# Nanobody design against a ribosomal subunit interface protein

The target is a ribosomal subunit interface protein from the Patescibacteria group, possibly a single domain of it. The site lies mainly along its N-terminal strand and the loop and helix that follow.

Target sequence: MQIIVKATNLDLTPAISDYIEAKIDPLGRFIKKFETKSEIKTEVEIARTTKHHRHGNIFYAEINLHLPRKILRAEHSDWDIRIAIDKARDKMQQEIKKYKEASTSMETTRKKVRKLRGK

Starting nanobody (VHH): QVQLQESGGGLVQPGGSLRLSCAASGRISSNSTLGWFRQAPGKGREFVASILVRNGNTDYTDSVKGRFTISRDNAKNTMYLQMNNLKPEDTATYYCARAAFTTLSPSASQFAHWGQGTQVTVSS

Structure prediction before any mutation:
Amino acid sequence: MQIIVKATNLDLTPAISDYIEAKIDPLGRFIKKFETKSEIKTEVEIARTTKHHRHGNIFYAEINLHLPRKILRAEHSDWDIRIAIDKARDKMQQEIKKYKEASTSMETTRKKVRKLRGK
Amino acid sequence: QVQLQESGGGLVQPGGSLRLSCAASGRISSNSTLGWFRQAPGKGREFVASILVRNGNTDYTDSVKGRFTISRDNAKNTMYLQMNNLKPEDTATYYCARAAFTTLSPSASQFAHWGQGTQVTVSS
Repeated sequence: MQIIVKATNLDLTPAISDYIEAKIDPLGRFIKKFETKSEIKTEVEIARTTKHHRHGNIFYAEINLHLPRKILRAEHSDWDIRIAIDKARDKMQQEIKKYKEASTSMETTRKKVRKLRGK
Repeated sequence: QVQLQESGGGLVQPGGSLRLSCAASGRISSNSTLGWFRQAPGKGREFVASILVRNGNTDYTDSVKGRFTISRDNAKNTMYLQMNNLKPEDTATYYCARAAFTTLSPSASQFAHWGQGTQVTVSS
């Protein structure tokens, strides 16, 4: 899994860089079966939002995962950049699960149709 | 955790050559971008050269193109900067740096891990 990171309006400190690597890299094991011809690209953005959001969550994390036929997207804003990363990652893991379940359901249906035709 | 250590700096006459080394301790992932930056007194850190670990693609600032060559030895976990035809304006502290990810532009803000620096002085 290739990971590309963009930081907007904040510095990518060693602590934040190590945190992203530790939290995002493990997603690769859930999508390994889709890397048959080429490596899957994952784009991560972390940002400090505009100054007008003084009363809200000022840190933002976004993950875009480029799977065959579909781009999965997850995002979260929080007061703490690490929490934003955590929750965006958790949402992405749920999106991967939904994608895998949809793919399996289609395979099961195709197998049933083939079995009926062979009779 | 990654730790970086530069070596190979020194005093050299104009037109001379130096080879800088950056030894890494710890894992350098295939997603990493490795780079050289330099800082002259009273100035910010300036990008010099970068190399992508994944495919070996390189980039250079215009003022060093054709004179400097970045390279990497995977077996030794070491990056190099070969500096030829050195000029007085190349005088600076040189830093090696690592970004854990592919960077979209070669700016210091994209690099999280830094060495302590090695001095290069070019004077007659």

On the target, the strand includes Q2 to A7, the loop L10 to T13, and the helix P14, S17, D18, I20, E21 and D25. Numbering is sequential along each chain and follows no antibody scheme. All structures and outcomes here are computed, so experiments might show something different. Each step edits the best design so far, called the reference.

Step 1. The edits are N to L at position 31 in CDR1 and R to E at position 54 in CDR2. The starting nanobody has no reliable placement on the target, so the old residues' contacts are unknown. Predicted binding by this variant trails that of the reference, and both edits are dropped. Its placement is also uncertain, leaving no contacts to explain the result.

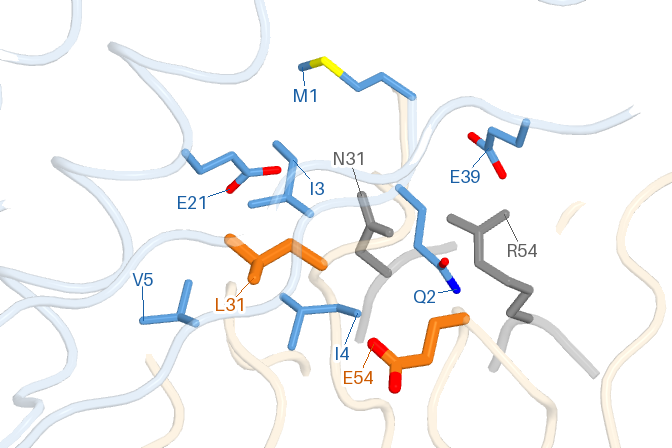
N to L at 31 and R to E at 54, with old side chains gray, new ones orange, and target M1 to V5, E21 and E39 blue. Only one of the repeated predictions is pictured each time, with dashes for its possible hydrogen bonds; a bond that most other predictions lack is treated as absent in the text.

Step 2. The same positions, their contacts still unknown, take N to V at 31 and R to L at 54. The model says the pair weakens the interface, and it is discarded. No dependable pose emerges, and the loss cannot be assigned to either edit alone.

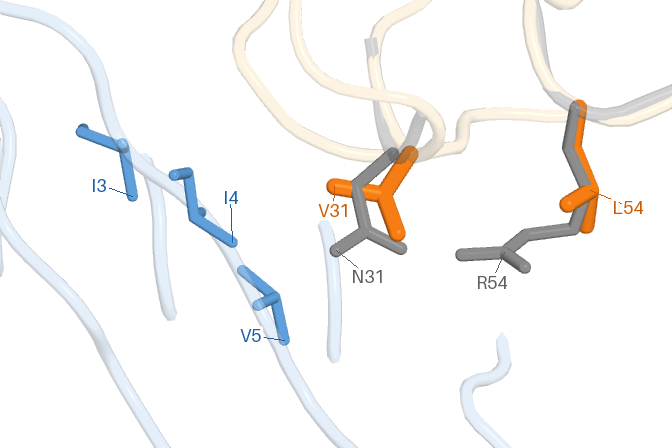
N to V at 31 and R to L at 54 near target I3, I4 and V5, with the old binder laid onto the new pose.

Step 3. The edit is A to G at position 112 in CDR3, removing a methyl group with no established partner. In summary, the prediction is a setback, and the starting design stays. The variant cannot be placed with confidence either, so the cause is unclear.

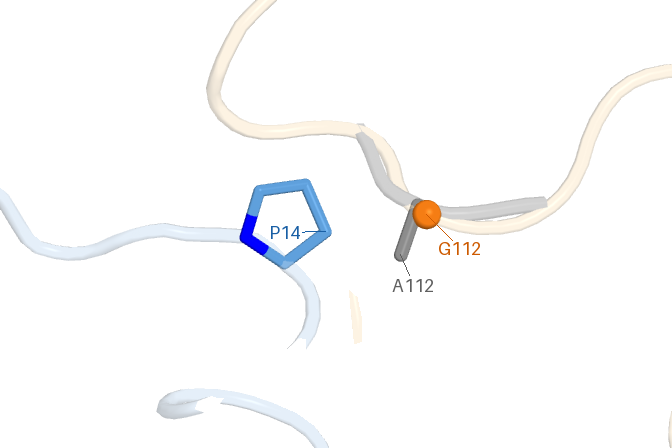
A to G at 112 near target P14, with the old binder overlaid on the new pose.

Step 4. The edit is S to E at position 105 in CDR3, where the serine's contacts are likewise unknown. Judged against the reference, the variant's predicted hold is firmer, and E105 is carried forward. The nanobody now has a definite pose, but the glutamate makes no consistent contact with the target, so its contacts do not explain the gain.

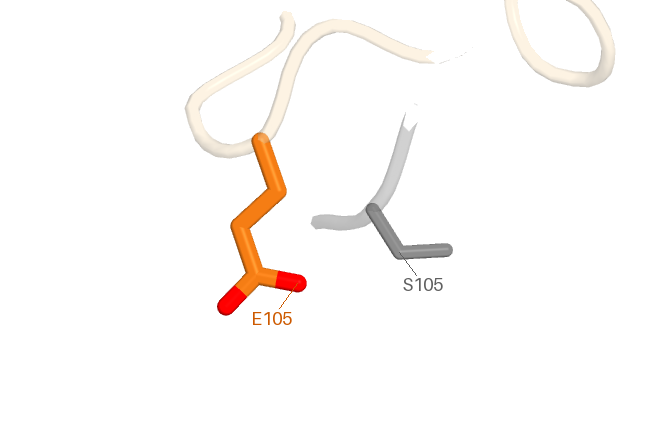
S to E at 105, with no target residue close enough to draw.

Step 5. The edit is S to D at position 29 in CDR1, where the serine hydrogen-bonds to E21 on the target helix. Modelled binding falls behind that of the reference, so S29 stays. The pose becomes uncertain again, plausibly because the aspartate puts a negative charge beside the target's glutamate.

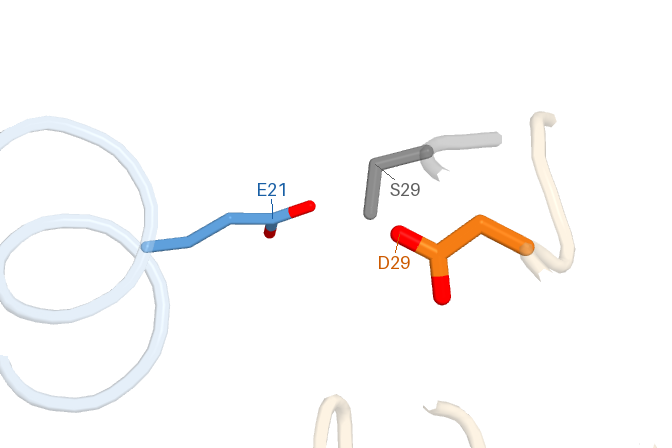
S to D at 29, beside target E21.

Step 6. Two CDR3 edits come together: A to P at position 100 and L to V at position 104. The alanine rests against target E21 and the leucine against target I4. The model says the pair strengthens the interface, and both enter the reference. P100 touches target S17 and E21, while V104 lies against target K6. Binder S109 gains packing with target D11 and a backbone hydrogen bond with L12, and binder Q110 bonds to the backbone of target A7. Binder R54 loses its contacts with target M1 and E39. Proline and β-branched valine both restrict the backbone and may settle CDR3 along the site, though neither can be credited alone.

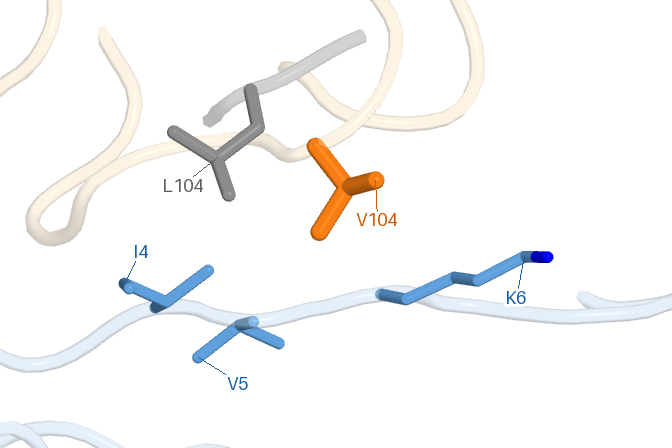
L to V at 104 near target I4, V5 and K6, with the old binder overlaid on the new pose.

Step 7. The edit is R to H at position 98 in CDR3, where the arginine forms a salt bridge with target E21. The computed result is a large improvement, and H98 is kept. The histidine has no lasting target contact. Binder P100 also comes away from target E21, and binder H113 loses its hydrogen bond to target D18. These losses do not explain the gain; perhaps the shorter residue fits the base of CDR3 better.

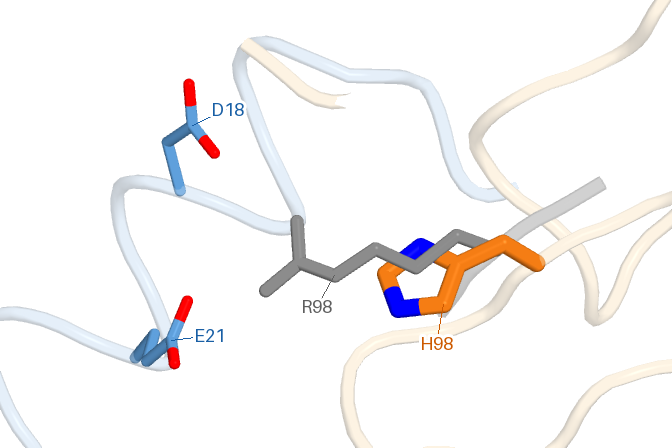
R to H at 98, with target D18 and E21.

Step 8. The edit is T to N at position 102 in CDR3. The threonine pairs its backbone with target I3 and V5, as in a β-sheet, lies against I4 and hydrogen-bonds to Q2. Compared with the reference, the expected hold is far looser, so T102 stays. Asparagine keeps the backbone pairing and I4 contact but loses the Q2 bond, and binder A112 leaves target L12. The missing bond could matter, as could asparagine's lack of the β-branching that favors an extended strand.

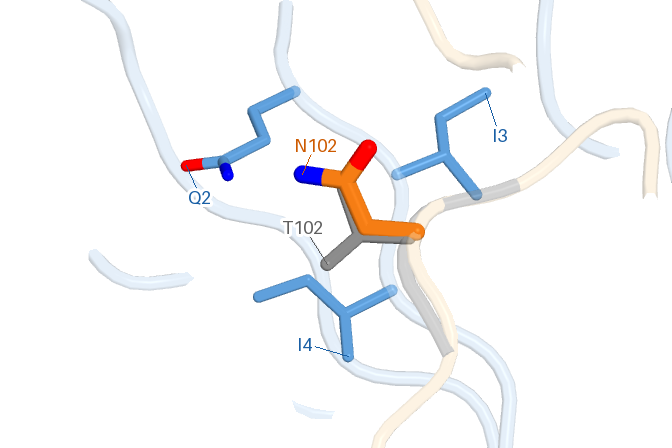
T to N at 102, alongside target Q2, I3 and I4.

Step 9. The edits are S to T at position 29 and P to S at position 100. The serine only grazes target E21, and the proline rests on target S17. Predicted binding falls far short of the reference's, and neither edit is kept. T29 still grazes E21, while S100 hydrogen-bonds to S17. Binder N31 and T102 lose their hydrogen bonds to target M1 and Q2 respectively, and binder A112 shifts from target L12 to P14. Losing the proline ring may loosen CDR3, but the two edits' effects cannot be separated.

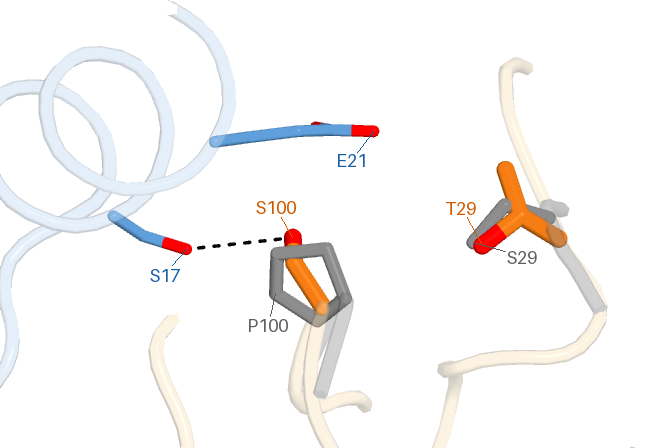
P to S at 100 and S to T at 29, with target S17 and E21.

Step 10. The edit is A to G at position 112, now in a reference where the alanine sits against target L12. The model predicts a stronger interface, and G112 is carried forward. Glycine lightly brushes target L12, T13, P14 and S17. Binder H113 gains packing and a hydrogen bond with target D18, and binder P100 replaces its neighbor F101 against target E21. Removing the methyl may let CDR3 settle against the helix. The same edit hurts in step 3, so its benefit seems to depend on the edits adopted since.

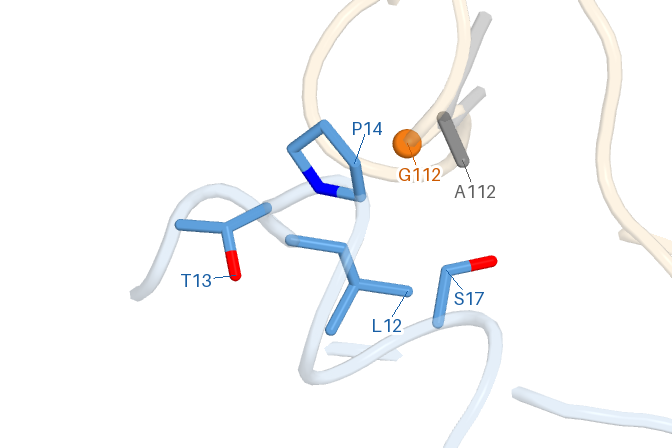
A to G at 112, with target L12, T13, P14 and S17.

Step 11. The edit is T to V at position 102, replacing the hydroxyl of a residue that bonds to target Q2, touches I4 and pairs with I3 and V5. The prediction amounts to a neutral change, and T102 remains. Valine keeps the pairing and lies against both Q2 and I4, while binder V104 gains a backbone hydrogen bond with target V5. Valine and asparagine both lose the Q2 bond, yet only valine is tolerated, which suggests that β-branched shape matters more than that bond.

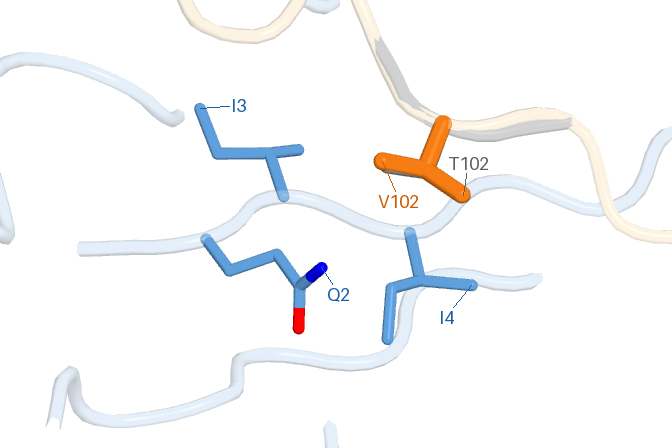
T to V at 102, alongside target Q2, I3 and I4.

Step 12. The edit is G to S at position 112, where glycine skims target L12, T13, P14 and S17. Judged against the reference, the modelled hold is looser, so G112 stays. Serine presses on L12 and hydrogen-bonds to S17, but binder H113 loses its contacts with target D18, and binder F101 replaces P100 against target E21. This reverses the rearrangement of step 10, suggesting that in this pose even a small side chain disturbs the fit to the helix.

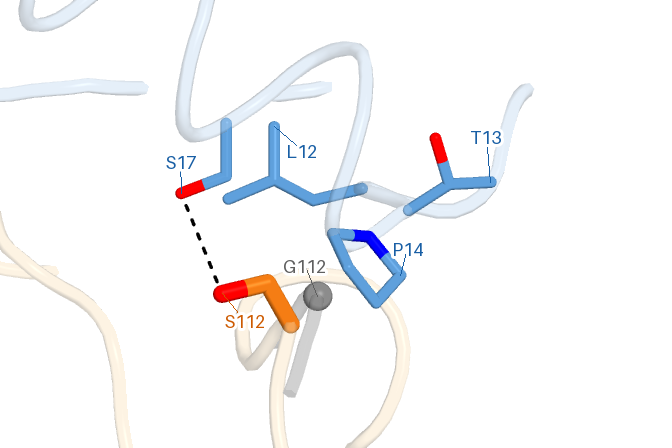
G to S at 112, with target L12, T13, P14 and S17.

Step 13. The edit is Q to W at position 110 in CDR3. The glutamine lies against target A7 and hydrogen-bonds to its backbone. Computed binding trails the reference's by a wide margin, and Q110 is retained. The variant has no trustworthy pose. Tryptophan is probably too bulky here, and its ring is a poor substitute for a flexible amide reaching to the backbone.

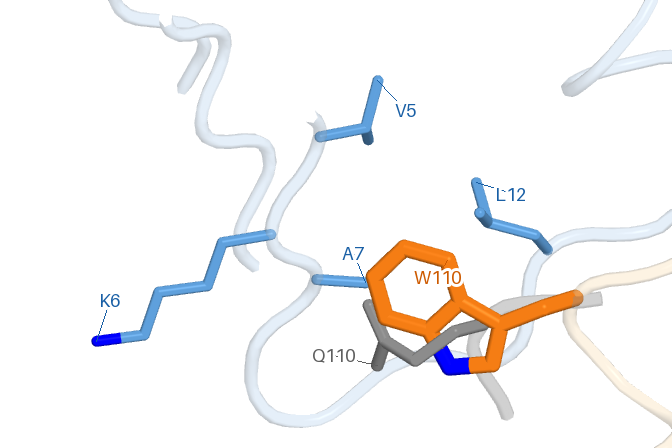
Q to W at 110, with target V5, K6, A7 and L12.

Step 14. The edit is S to R at position 29, where the serine makes only glancing contact with target E21. The model says this greatly weakens the interface, and it is dropped. Although arginine could in principle pair with the acidic helix, no reliable placement results. With both aspartate and arginine faring poorly, small size may matter more here than the sign of the charge.

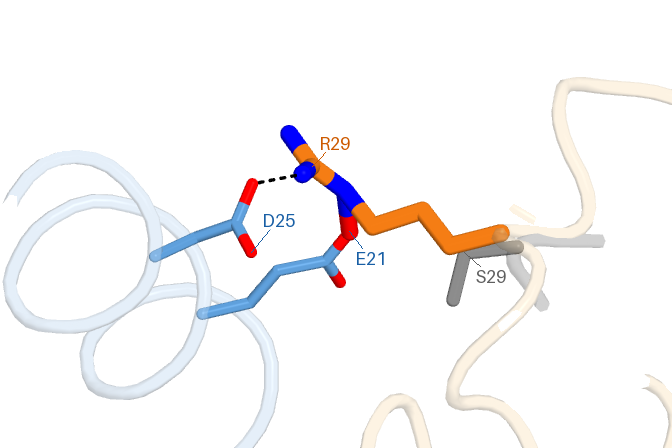
S to R at 29, with target E21 and D25.

Step 15. The edit is E to Y at position 105, where the glutamate by now forms a salt bridge with target K6. Overall, the predicted effect is neutral, and E105 stays. Tyrosine lies against K6, and binder V104 gains a backbone hydrogen bond with target V5. These contacts may make up for the lost charge pair.

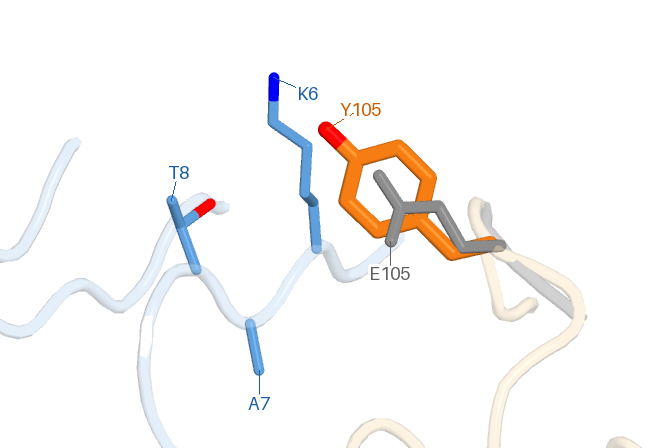
E to Y at 105, with target K6, A7 and T8.

Step 16. The edit is P to I at position 100, where the proline sits against target S17 and E21. Relative to the reference, the predicted hold is much looser, so P100 stays. The variant has no dependable pose from which to read contacts. Isoleucine is also nonpolar, so proline's compact ring or fixed backbone probably counts for more than hydrophobicity.

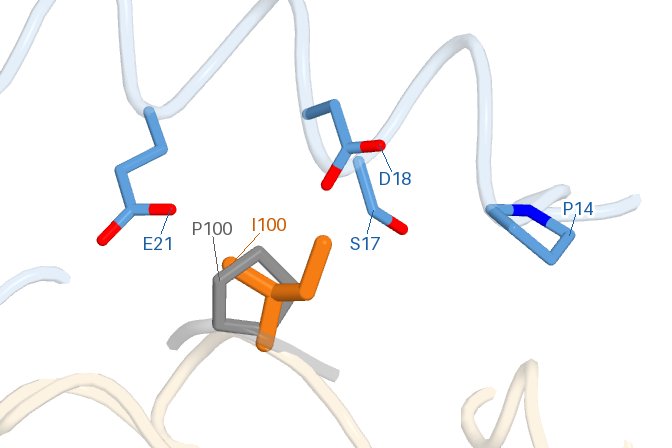
P to I at 100, with target P14, S17, D18 and E21.

The best design overall is the reference from step 10. It carries R to H at 98, A to P at 100, L to V at 104, S to E at 105 and A to G at 112, all in CDR3. Its predicted binding is far better than the start's, and its interface is modelled with confidence.

Final sequence: QVQLQESGGGLVQPGGSLRLSCAASGRISSNSTLGWFRQAPGKGREFVASILVRNGNTDYTDSVKGRFTISRDNAKNTMYLQMNNLKPEDTATYYCAHAPFTTVEPSASQFGHWGQGTQVTVSS

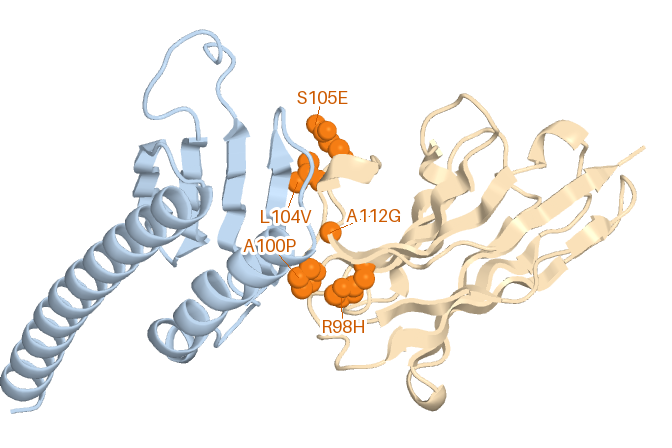
The whole final complex, with the target pale blue, the binder pale orange, and side chains that differ from the start as orange spheres.

The predictions favor a CDR3 that pairs with the target's N-terminal strand while resting against its helix. Along the strand, binder position 102 suits a β-branched residue, T or V, whose backbone bonds to target I3 and V5. Binder V104 and either E or Y at 105 meet target K6, while binder Q110 and S109 bond to the backbone of target A7 and L12. Binder F101, never edited, sets its aromatic ring between strand and helix, among target I3, V5, L12, S17 and I20.

At the helix, the predictions favor proline at 100 and, with the other edits in place, glycine at 112, next to the contact between binder H113 and target D18. Histidine is preferred to arginine at 98, despite the lost salt bridge. Outside CDR3, binder N31 bonds to the backbone of target M1 and I3, and binder R54 forms a salt bridge with target E39, though neither is tested alone.

The predictions argue against a charged residue at binder position 29, isoleucine at 100, asparagine at 102, tryptophan at 110 and, in the final pose, even a small side chain at 112. Across this site, they appear to reward a well-fitting loop shape more than any one added hydrogen bond or charge pair.